# Antibody variants against a Phaeobacter Rap1a domain protein

The target is a Rap1a immunity protein domain-containing protein from Phaeobacter.

Target sequence: MRKFVILAALFVASQGSAGAITGNDLHEICTDGGAVGNSACSFYIIGAWEGLNYGVSIPFMMANQGTSTAAVNQYRSSIFGVCGDEMVSNSQVVDVVGNYLRNTPEKRHFPARGLILNAMSQAFPCAQ

The binder is an antibody Fv, made of heavy and light variable domains.

Starting design: VH: QITLKESGPTLVKPTQTLTLTCTFSGFSLDTSLVLLSWIRQPPGKALEWLASILGKIFDAYNPSLKSRLTVTKDTSKNQVVLTMTNMDPVDTATYYCARLDSRNDDYWGQGTLVTVSS VL: DIQMTQSPSSLSTSVGDRVTITCRASQDISKDLAWYQQKPGKAPKLLIYDATSLYSGVASRFSGSGSGTDFTFTISSLQPEDVATYFCQQLHGFPFTFGQGTKLEIK

Predicted complex (target, then binder):
């Protein structure tokens, strides 16, 4: 029986701990306008989105050894309500999240990671 | 007035853990949207980014060194601490603490040379 | 990782000459590039940010240009105090990376 622990370690190799922040905190970073602010914005969003995906995918693969990539992706999509995102670039993910934060100020007090998921599910919904 | 200063040992032996402290003044890491970074420079070589901390929001590590690096903060003392495990002679470098803002502010400590040898 | 290739590695020229140093990024970094001056035994000093913007207190003989992958740093008329090593740095994505540096000397 093989574990996917190595994949999880590689997933966070360039990213340290991501703090518990709100959408207001993330919106401030992403609207800073400087290179450092912009790179911090991208780093947080991409890391958080990857972390969300691995947080679902790794336990599923461990419980279902030999599962195909397609089955893993279908499970992830059903859990998140996010479909058709496999060709989406990291820069597009950052833009989708940035737009969501700009357009939903009433939700910014919620946790940033939850808002990232909401942004992605709104932009790439699954068919009903 | 913004200042940063690195402190810690200047000589460590191979396999030991290096602990460096950056003491800063003139800003608050938790209330400022600034990136405090550790950067090193081996003698005669290019600068290498090691790690950064953005207030309470995140910390980030150079992936080639992440298993050896830890950055912690003590906001009550205006300090950020770098810990680097399993030191090797190739880690001999000047270590800088810097506040990088590509727009208006760029503040570096004077650096501290750390030599790793028997 | 975004690689920064800087050239030349060293340059020897005369006071009053125009100096040109280049950096090439391995991917599009927009204008997220800084230029630094470093004198022996000293920390780097920022000269140019956002590829083209002069940092506060920096002499107007220093300039930067470019965007995307190709960037140029220029000293319009070399002065004796400009003897130093010059580095580019990309701030587009972690890990932030530096060019190898250019040692500038006067003949």
């Amino acid at each position: 029986m093989r574990k996917f622990v190595i994949l999880a370690a590689l997933f966070v190799a360039s990213q340290g701990s991501a703090g518990a922040i709100t959408g207001n905190d993330l919106h401030e970073i992403c609207t800073d306008g400087g290179a450092v602010g912009n790179s911090a914005c991208s780093f947080y969003i991409i890391g958080a989105w990857e972390g969300l995906n691995y947080g679902v995918s790794i336990p599923f693969m461990m419980a279902n050894q030999g599962t195909s990539t397609a089955a893993v992706n279908q499970y992830r999509s059903s859990i998140f309500g996010v479909c058709g995102d496999e060709m989406v670039s990291n820069s597009q993910v950052v833009d989708v999240v940035g737009n969501y934060l700009r357009n939903t100020p009433e939700k910014r007090h919620f946790p940033a990671r939850g808002l990232i998921l909401n942004a992605m599910s709104q932009a790439f919904p699954c068919a009903q | 007035q913004i200042t940063l200063k690195e402190s810690g040992p200047t000589l460590v032996k191979p396999t030991q853990t290096l602990t460096l402290t950056c003491t800063f003044s003139g800003f608050s890491l938790d209330t400022s949207l600034v990136l405090l970074s550790w950067i090193r420079q081996p003698p005669g070589k290019a600068l290498e980014w090691l790690a950064s901390i953005l207030g309470k929001i995140f910390d980030a590590y150079n992936p080639s060194l992440k298993s050896r690096l830890t950055v912690t903060k003590d906001t009550s003392k205006n300090q950020v601490v770098l810990t680097m495990t399993n030191m090797d002679p190739v880690d001999t470098a000047t270590y800088y603490c810097a506040r990088l803002d590509s727009r208006n502010d760029d503040y570096w400590g004077q650096g501290t040379l750390v030599t790793v040898s028997s | 990782d975004i690689q920064m290739t800087q050239s030349p590695s060293s340059l020897s020229t005369s006071v009053g000459d125009r100096v040109t140093i280049t950096c090439r990024a391995s991917q599009d970094i927009s204008k997220d590039l800084a230029w630094y001056q470093q004198k022996p035994g000293k920390a780097p000093k920022l000269l140019i940010y956002d590829a083209t913007s002069l940092y506060s207190g920096v002499a107007s003989r220093f300039s930067g240009s470019g965007s995307g992958t190709d960037f140029t740093f220029t000293i319009s008329s070399l002065q004796p105090e400009d003897v130093a090593t010059y580095f580019c740095q990309q701030l587009h994505g972690f890990p932030f990376t530096f060019g190898q540096g250019t040692k500038l000397e006067i003949k």

The site on the target combines helical residues, including E28, I29, D32, A35 to A40, F43 and Y44, with loop residues between V12 and I21 and at G33 and G34.

Binder residues carry the prefix H: or L: for the heavy or light chain, and target residues have no prefix. Numbering is sequential along each chain. All structures and binding outcomes here come from computation, not from measurement. Each trial makes its swaps on the baseline, the best design so far.

## Trial 1: H:F58I

The starting design cannot be placed reliably on the target, so the contacts of H:F58 in CDR-H2 are unknown. What happens when its ring gives way to branched isoleucine?

Result: Predicted affinity is lower, and the start remains the baseline. The variant's placement is also uncertain, so no contact explains the drop.

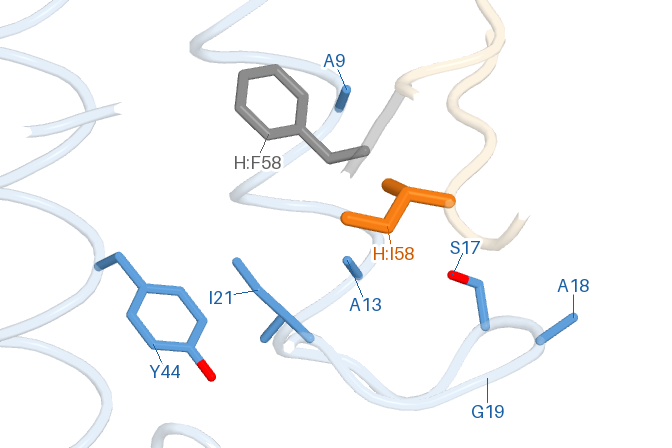
H:F58I is shown near target A18, I21 and Y44, with the old side chain gray, the new one orange and target residues blue. In every panel, a dashed line is a polar contact in that particular model; the text follows the consensus of the predictions, so the two can differ.

## Trial 2: L:L91I

L:L91 sits in CDR-L3, with no known partners. Does it matter if leucine becomes its isomer, isoleucine?

Result: The variant is inferior by the score and is dropped. The swap moves a branch closer to the backbone, but there is no dependable model of what that does at the interface.

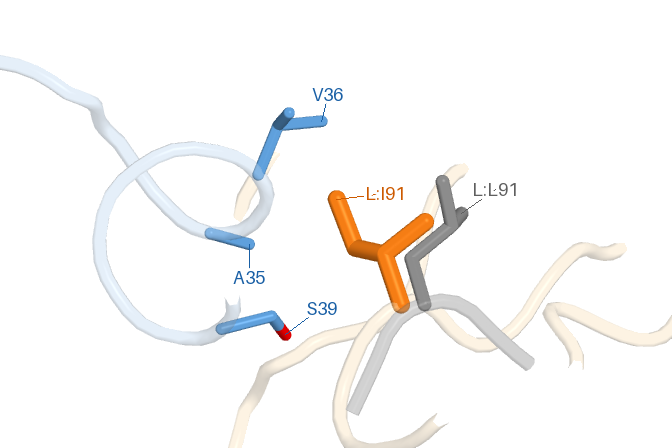
L:L91I is shown with target A35, V36 and S39.

## Trial 3: H:D59L + H:L100F

Neither H:D59 in CDR-H2 nor H:L100 in CDR-H3 has established contacts. How does the design fare with the first made nonpolar and the second aromatic?

Result: The pair gives lower predicted affinity and is set aside. The binding mode stays unresolved, and the effects of the swaps cannot be separated.

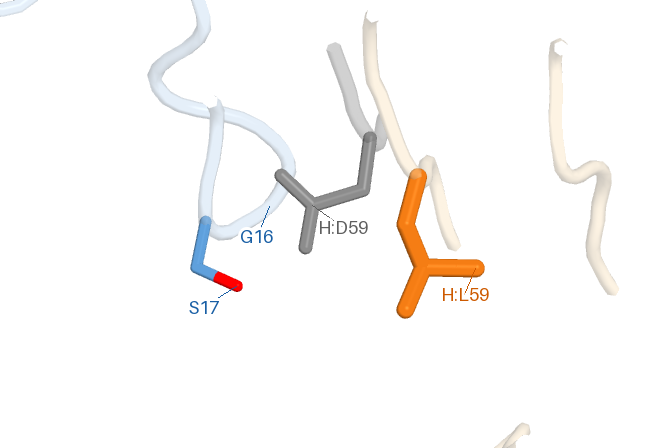
H:D59L appears with target G16 and S17.

## Trial 4: H:S102R + H:R103N

The partners of these CDR-H3 neighbors are likewise unknown. What follows from moving the positive charge one position earlier and leaving asparagine in its place?

Result: By the score, the variant is inferior to the baseline, which stands. The modelled complex is too uncertain to suggest why.

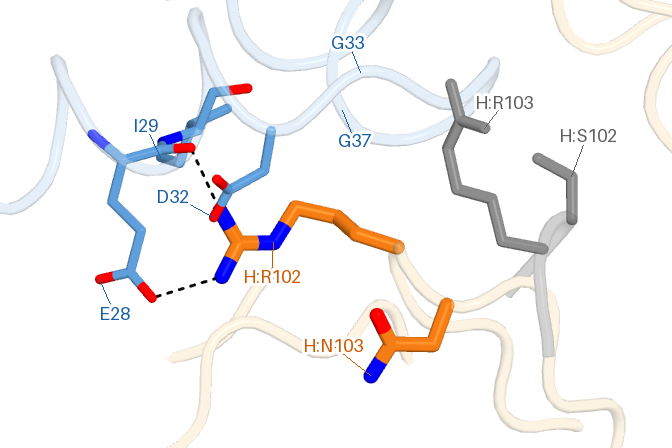
H:S102R + H:R103N is shown near target E28, I29 and D32, with the old binder overlaid on the new pose.

## Trial 5: H:D59R + H:R103Y

Again, the old residues have no assignable contacts. What if the charge at H:D59 is reversed while H:R103 becomes a neutral aromatic?

Result: Predicted affinity is lower, so neither swap is kept. No trustworthy placement emerges to account for it.

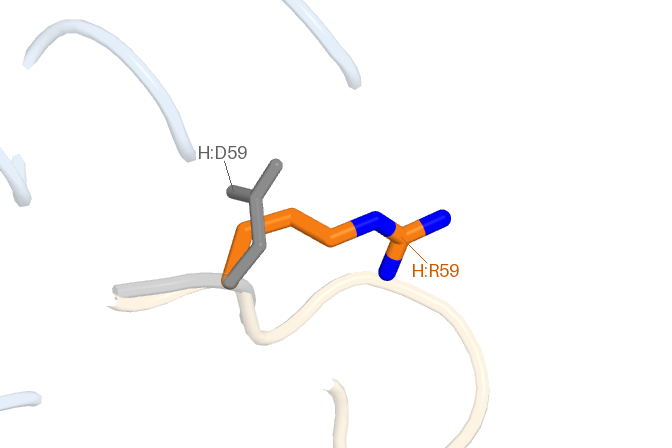
H:D59R is shown with the old binder overlaid on the new pose and no target residue close enough to draw.

## Trial 6: H:F58N + H:Y61Q

H:F58 and H:Y61 are CDR-H2 aromatics whose contacts are undefined in the baseline. How do polar amides compare?

Result: The amide variant is inferior by the score, and the baseline stays. Its position on the target is doubtful, leaving the cause open.

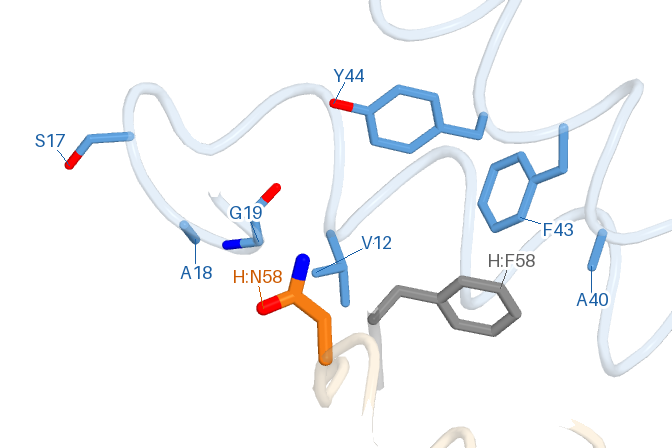
H:F58N is drawn with target residues including A40, F43 and Y44.

## Trial 7: L:D32Y

L:D32 in CDR-L1 also lacks known partners. What comes of exchanging this small acidic residue for tyrosine?

Result: Predicted affinity is far higher, and this variant becomes the baseline. The binder now has a credible position, in which L:Y32 lies against target G34, A35 and N38 and hydrogen-bonds to the backbone of G33. Glycine and alanine leave the backbone accessible, and a broad ring probably covers that surface better than a short, charged side chain that prefers water.

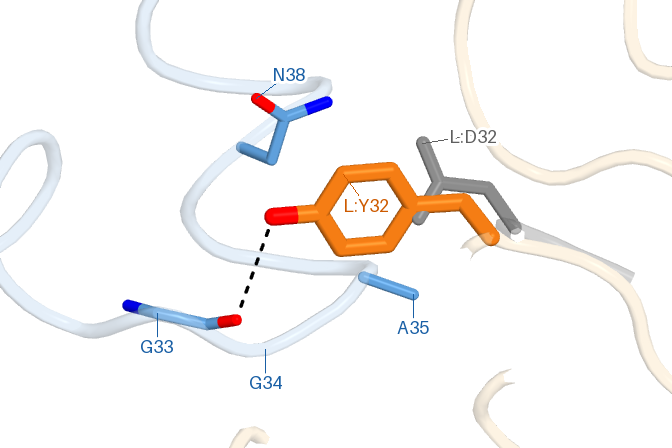
L:D32Y is shown with target G33, G34, A35 and N38.

## Trial 8: H:A60M

H:A60 in CDR-H2 rests against target F43. How does the longer methionine do here?

Result: It is inferior by the score, so alanine stays. H:M60 still meets F43 but gains no new partner, and the hydrogen bond from the L:H92 backbone to target N38 disappears. The extra bulk may nudge the binder out of position.

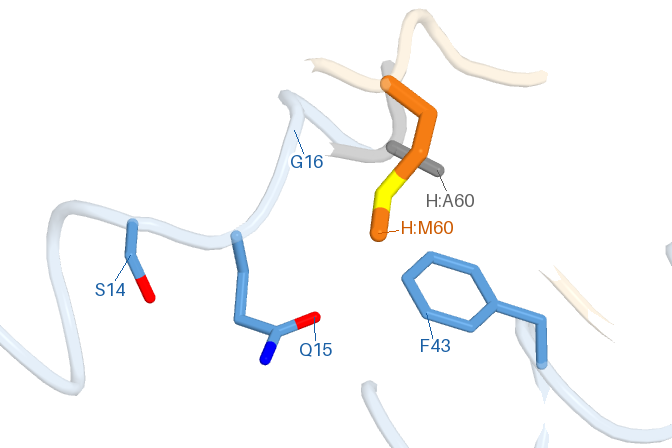
H:A60M appears with target S14, Q15, G16 and F43.

## Trial 9: L:Y32S

L:Y32 covers target G34, A35 and N38 and bonds to the G33 backbone. What happens with serine, which has a hydroxyl but no ring?

Result: Predicted affinity is far lower, and tyrosine is retained. L:S32 only grazes target A35. Contacts of H:L33 with V36 and L:F94 with S39 vanish, as does the L:H92 backbone bond to N38. Meanwhile H:F58 reaches Y44, and hydrogen bonds form from H:S102 to target D32 and from the L:L91 backbone to S39. These gains do not compensate, suggesting that the ring helps seat the wider interface.

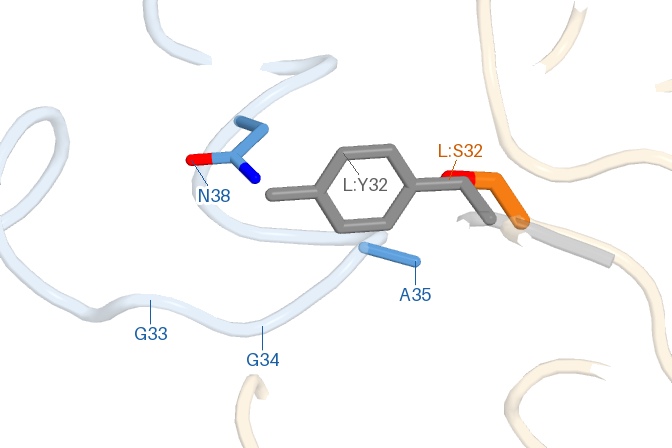
L:Y32S is drawn with target G33, G34, A35 and N38.

## Trial 10: H:L100F + H:D101P

In CDR-H3, H:L100 presses against target V36, while H:D101 just brushes it. What do a larger ring and a rigid proline do here?

Result: The variant is far inferior by the score and is discarded. It can no longer be placed with confidence. Crowding near V36 or a reshaped loop could be responsible. H:L100F was also part of a losing pair in trial 3, but neither trial isolates it.

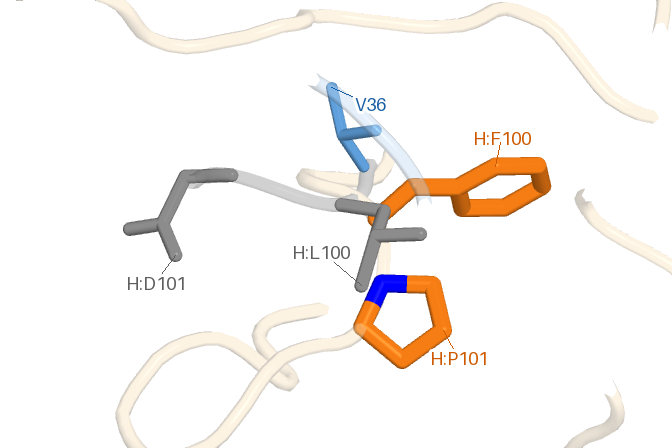
H:L100F + H:D101P is shown with target V36.

## Trial 11: H:S102Y

H:S102 in CDR-H3 makes only glancing contact with target D32 and V36. How does a much larger tyrosine compare?

Result: The swap lowers predicted affinity and is not kept. H:Y102 merely skims D32, so the ring seems to add bulk without finding a surface to cover.

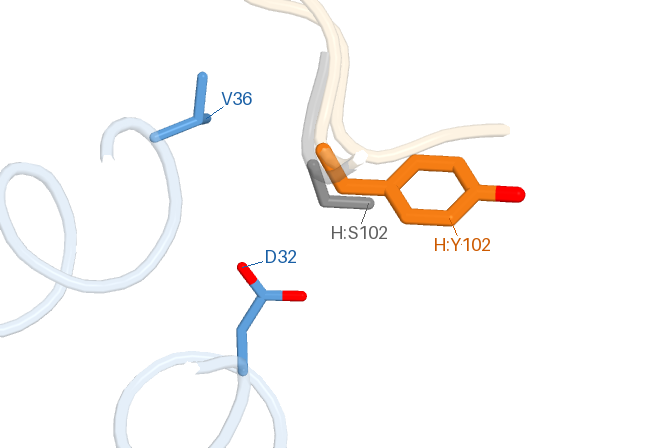
H:S102Y appears with target D32 and V36.

## Trial 12: H:I57L

H:I57 in CDR-H2 nestles against the hydrophobic target residues I21 and I29. Does its branching pattern matter?

Result: Leucine is inferior by the score, so isoleucine remains. H:L57 touches the same residues, but L:Y32 loses its hydrogen bond to the target G33 backbone. A local change of shape may shift how the whole Fv sits.

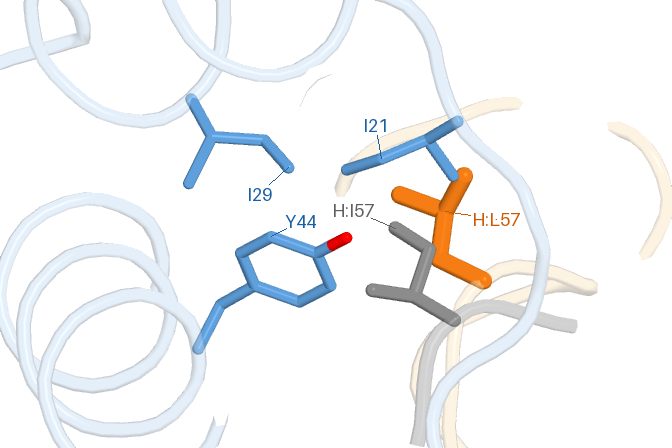
H:I57L is shown with target I21, I29 and Y44.

## Trial 13: H:S32L + L:Y32F

H:S32 in CDR-H1 has no consistent target contact, while L:Y32 lies on target G34, A35 and N38 and bonds to the G33 backbone. What happens when both become nonpolar?

Result: Predicted affinity is higher, and both swaps enter the baseline. H:L32 reaches target E28 and I29. L:F32 keeps the ring contacts with G34, A35 and N38 but gives up the hydrogen bond. Leucine probably buries additional nonpolar surface, and the tyrosine hydroxyl appears dispensable, though neither swap can be credited alone.

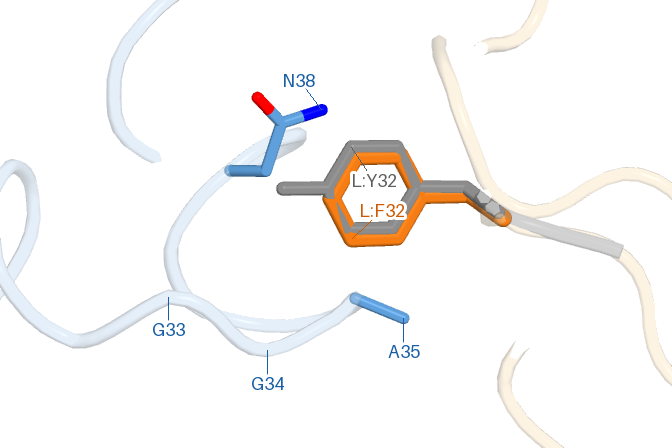
L:Y32F is drawn with target G33, G34, A35 and N38.

## Trial 14: H:L33F + L:H92L

H:L33 in CDR-H1 fits among target I29, D32 and V36, and L:H92 in CDR-L3 hydrogen-bonds to N38 through its backbone. How do phenylalanine and leucine fare in their places?

Result: By the score, this pair is far inferior, and the baseline holds. H:F33 touches target E28, I29, D32 and G37 but no longer V36, while L:L92 preserves the backbone bond. H:L32 also loses E28, and framework residue H:K66 loses S14. The ring may fit poorly in the space leucine occupied, although removing histidine could contribute.

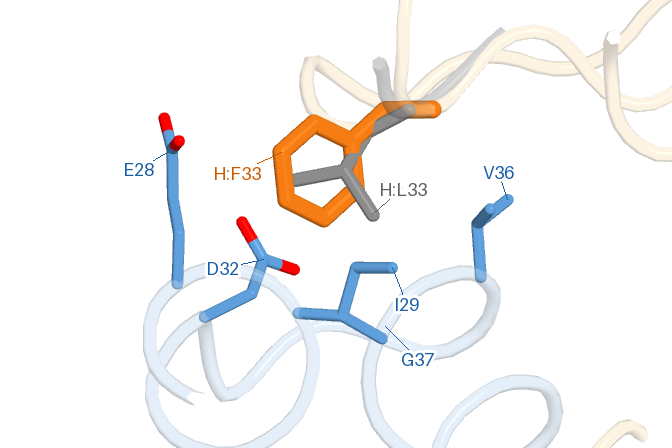
H:L33F appears with target E28, I29, D32, V36 and G37.

## Trial 15: H:L32Y + H:L33G

H:L32 leans on target E28 and I29, and H:L33 on I29, D32 and V36. What if the first grows into tyrosine and the second shrinks to glycine?

Result: Predicted affinity is far lower, and both leucines stay. H:Y32 keeps E28 and hydrogen-bonds to target D32, but H:G33 hardly reaches V36. H:I57 loses Y44, H:L100 loses V36, and L:K31 loses its hydrogen bond to the G33 backbone. Together with trial 14, this suggests that H:L33 is well sized for its niche, though each trial includes another swap.

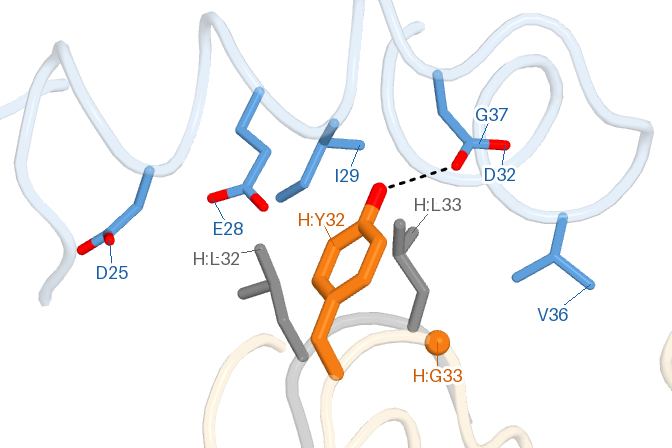
H:L32Y + H:L33G is shown with target residues including E28, I29, D32 and V36.

## The best design

The overall best comes from trial 13 and differs from the start by H:S32L + L:D32F. Its predicted affinity is far higher than the start's, and its interface is modelled with moderate confidence.

Final design: VH: QITLKESGPTLVKPTQTLTLTCTFSGFSLDTLLVLLSWIRQPPGKALEWLASILGKIFDAYNPSLKSRLTVTKDTSKNQVVLTMTNMDPVDTATYYCARLDSRNDDYWGQGTLVTVSS VL: DIQMTQSPSSLSTSVGDRVTITCRASQDISKFLAWYQQKPGKAPKLLIYDATSLYSGVASRFSGSGSGTDFTFTISSLQPEDVATYFCQQLHGFPFTFGQGTKLEIK

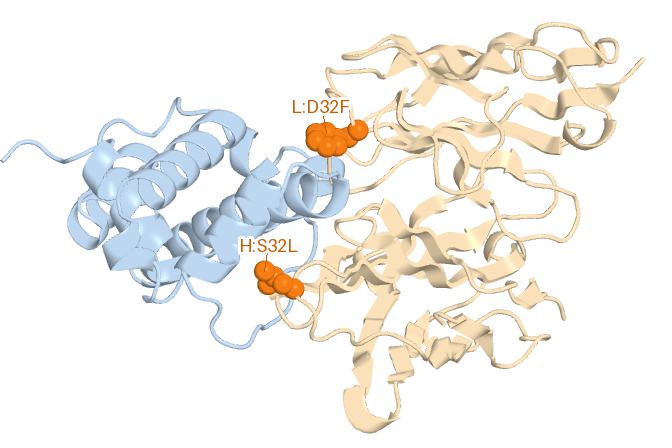
The whole complex is shown with the target pale blue, the binder pale orange and the side chains that differ from the start as orange spheres.

## What this target wants

The predictions most clearly favor an aromatic ring at L:32, lying over target G34, A35 and N38. Tyrosine and phenylalanine both serve, whereas aspartate and serine fare far worse. Nearby, L:K31 hydrogen-bonds to the G33 backbone, and the L:H92 backbone bonds to N38.

Elsewhere, the favored interface is mostly hydrophobic. H:L32 and H:L33 cover target I29 and its acidic neighbors, while H:L33, H:L35 and H:L100 gather around V36. Isoleucine is preferred to leucine at H:57, against I21, I29 and Y44. The rings of H:F58, L:F94 and L:F96, with the small H:A60, cover the patch formed by S39, A40, F43 and Y44. H:D59 and H:K66 meet the target loop at G16 and S14.

The predictions argue against methionine at H:60 and tyrosine at H:102, which add bulk without new partners. On the less certain evidence of paired swaps, they also discourage phenylalanine or glycine at H:33 and the combination H:L100F + H:D101P, favoring medium-sized aliphatic side chains around target V36.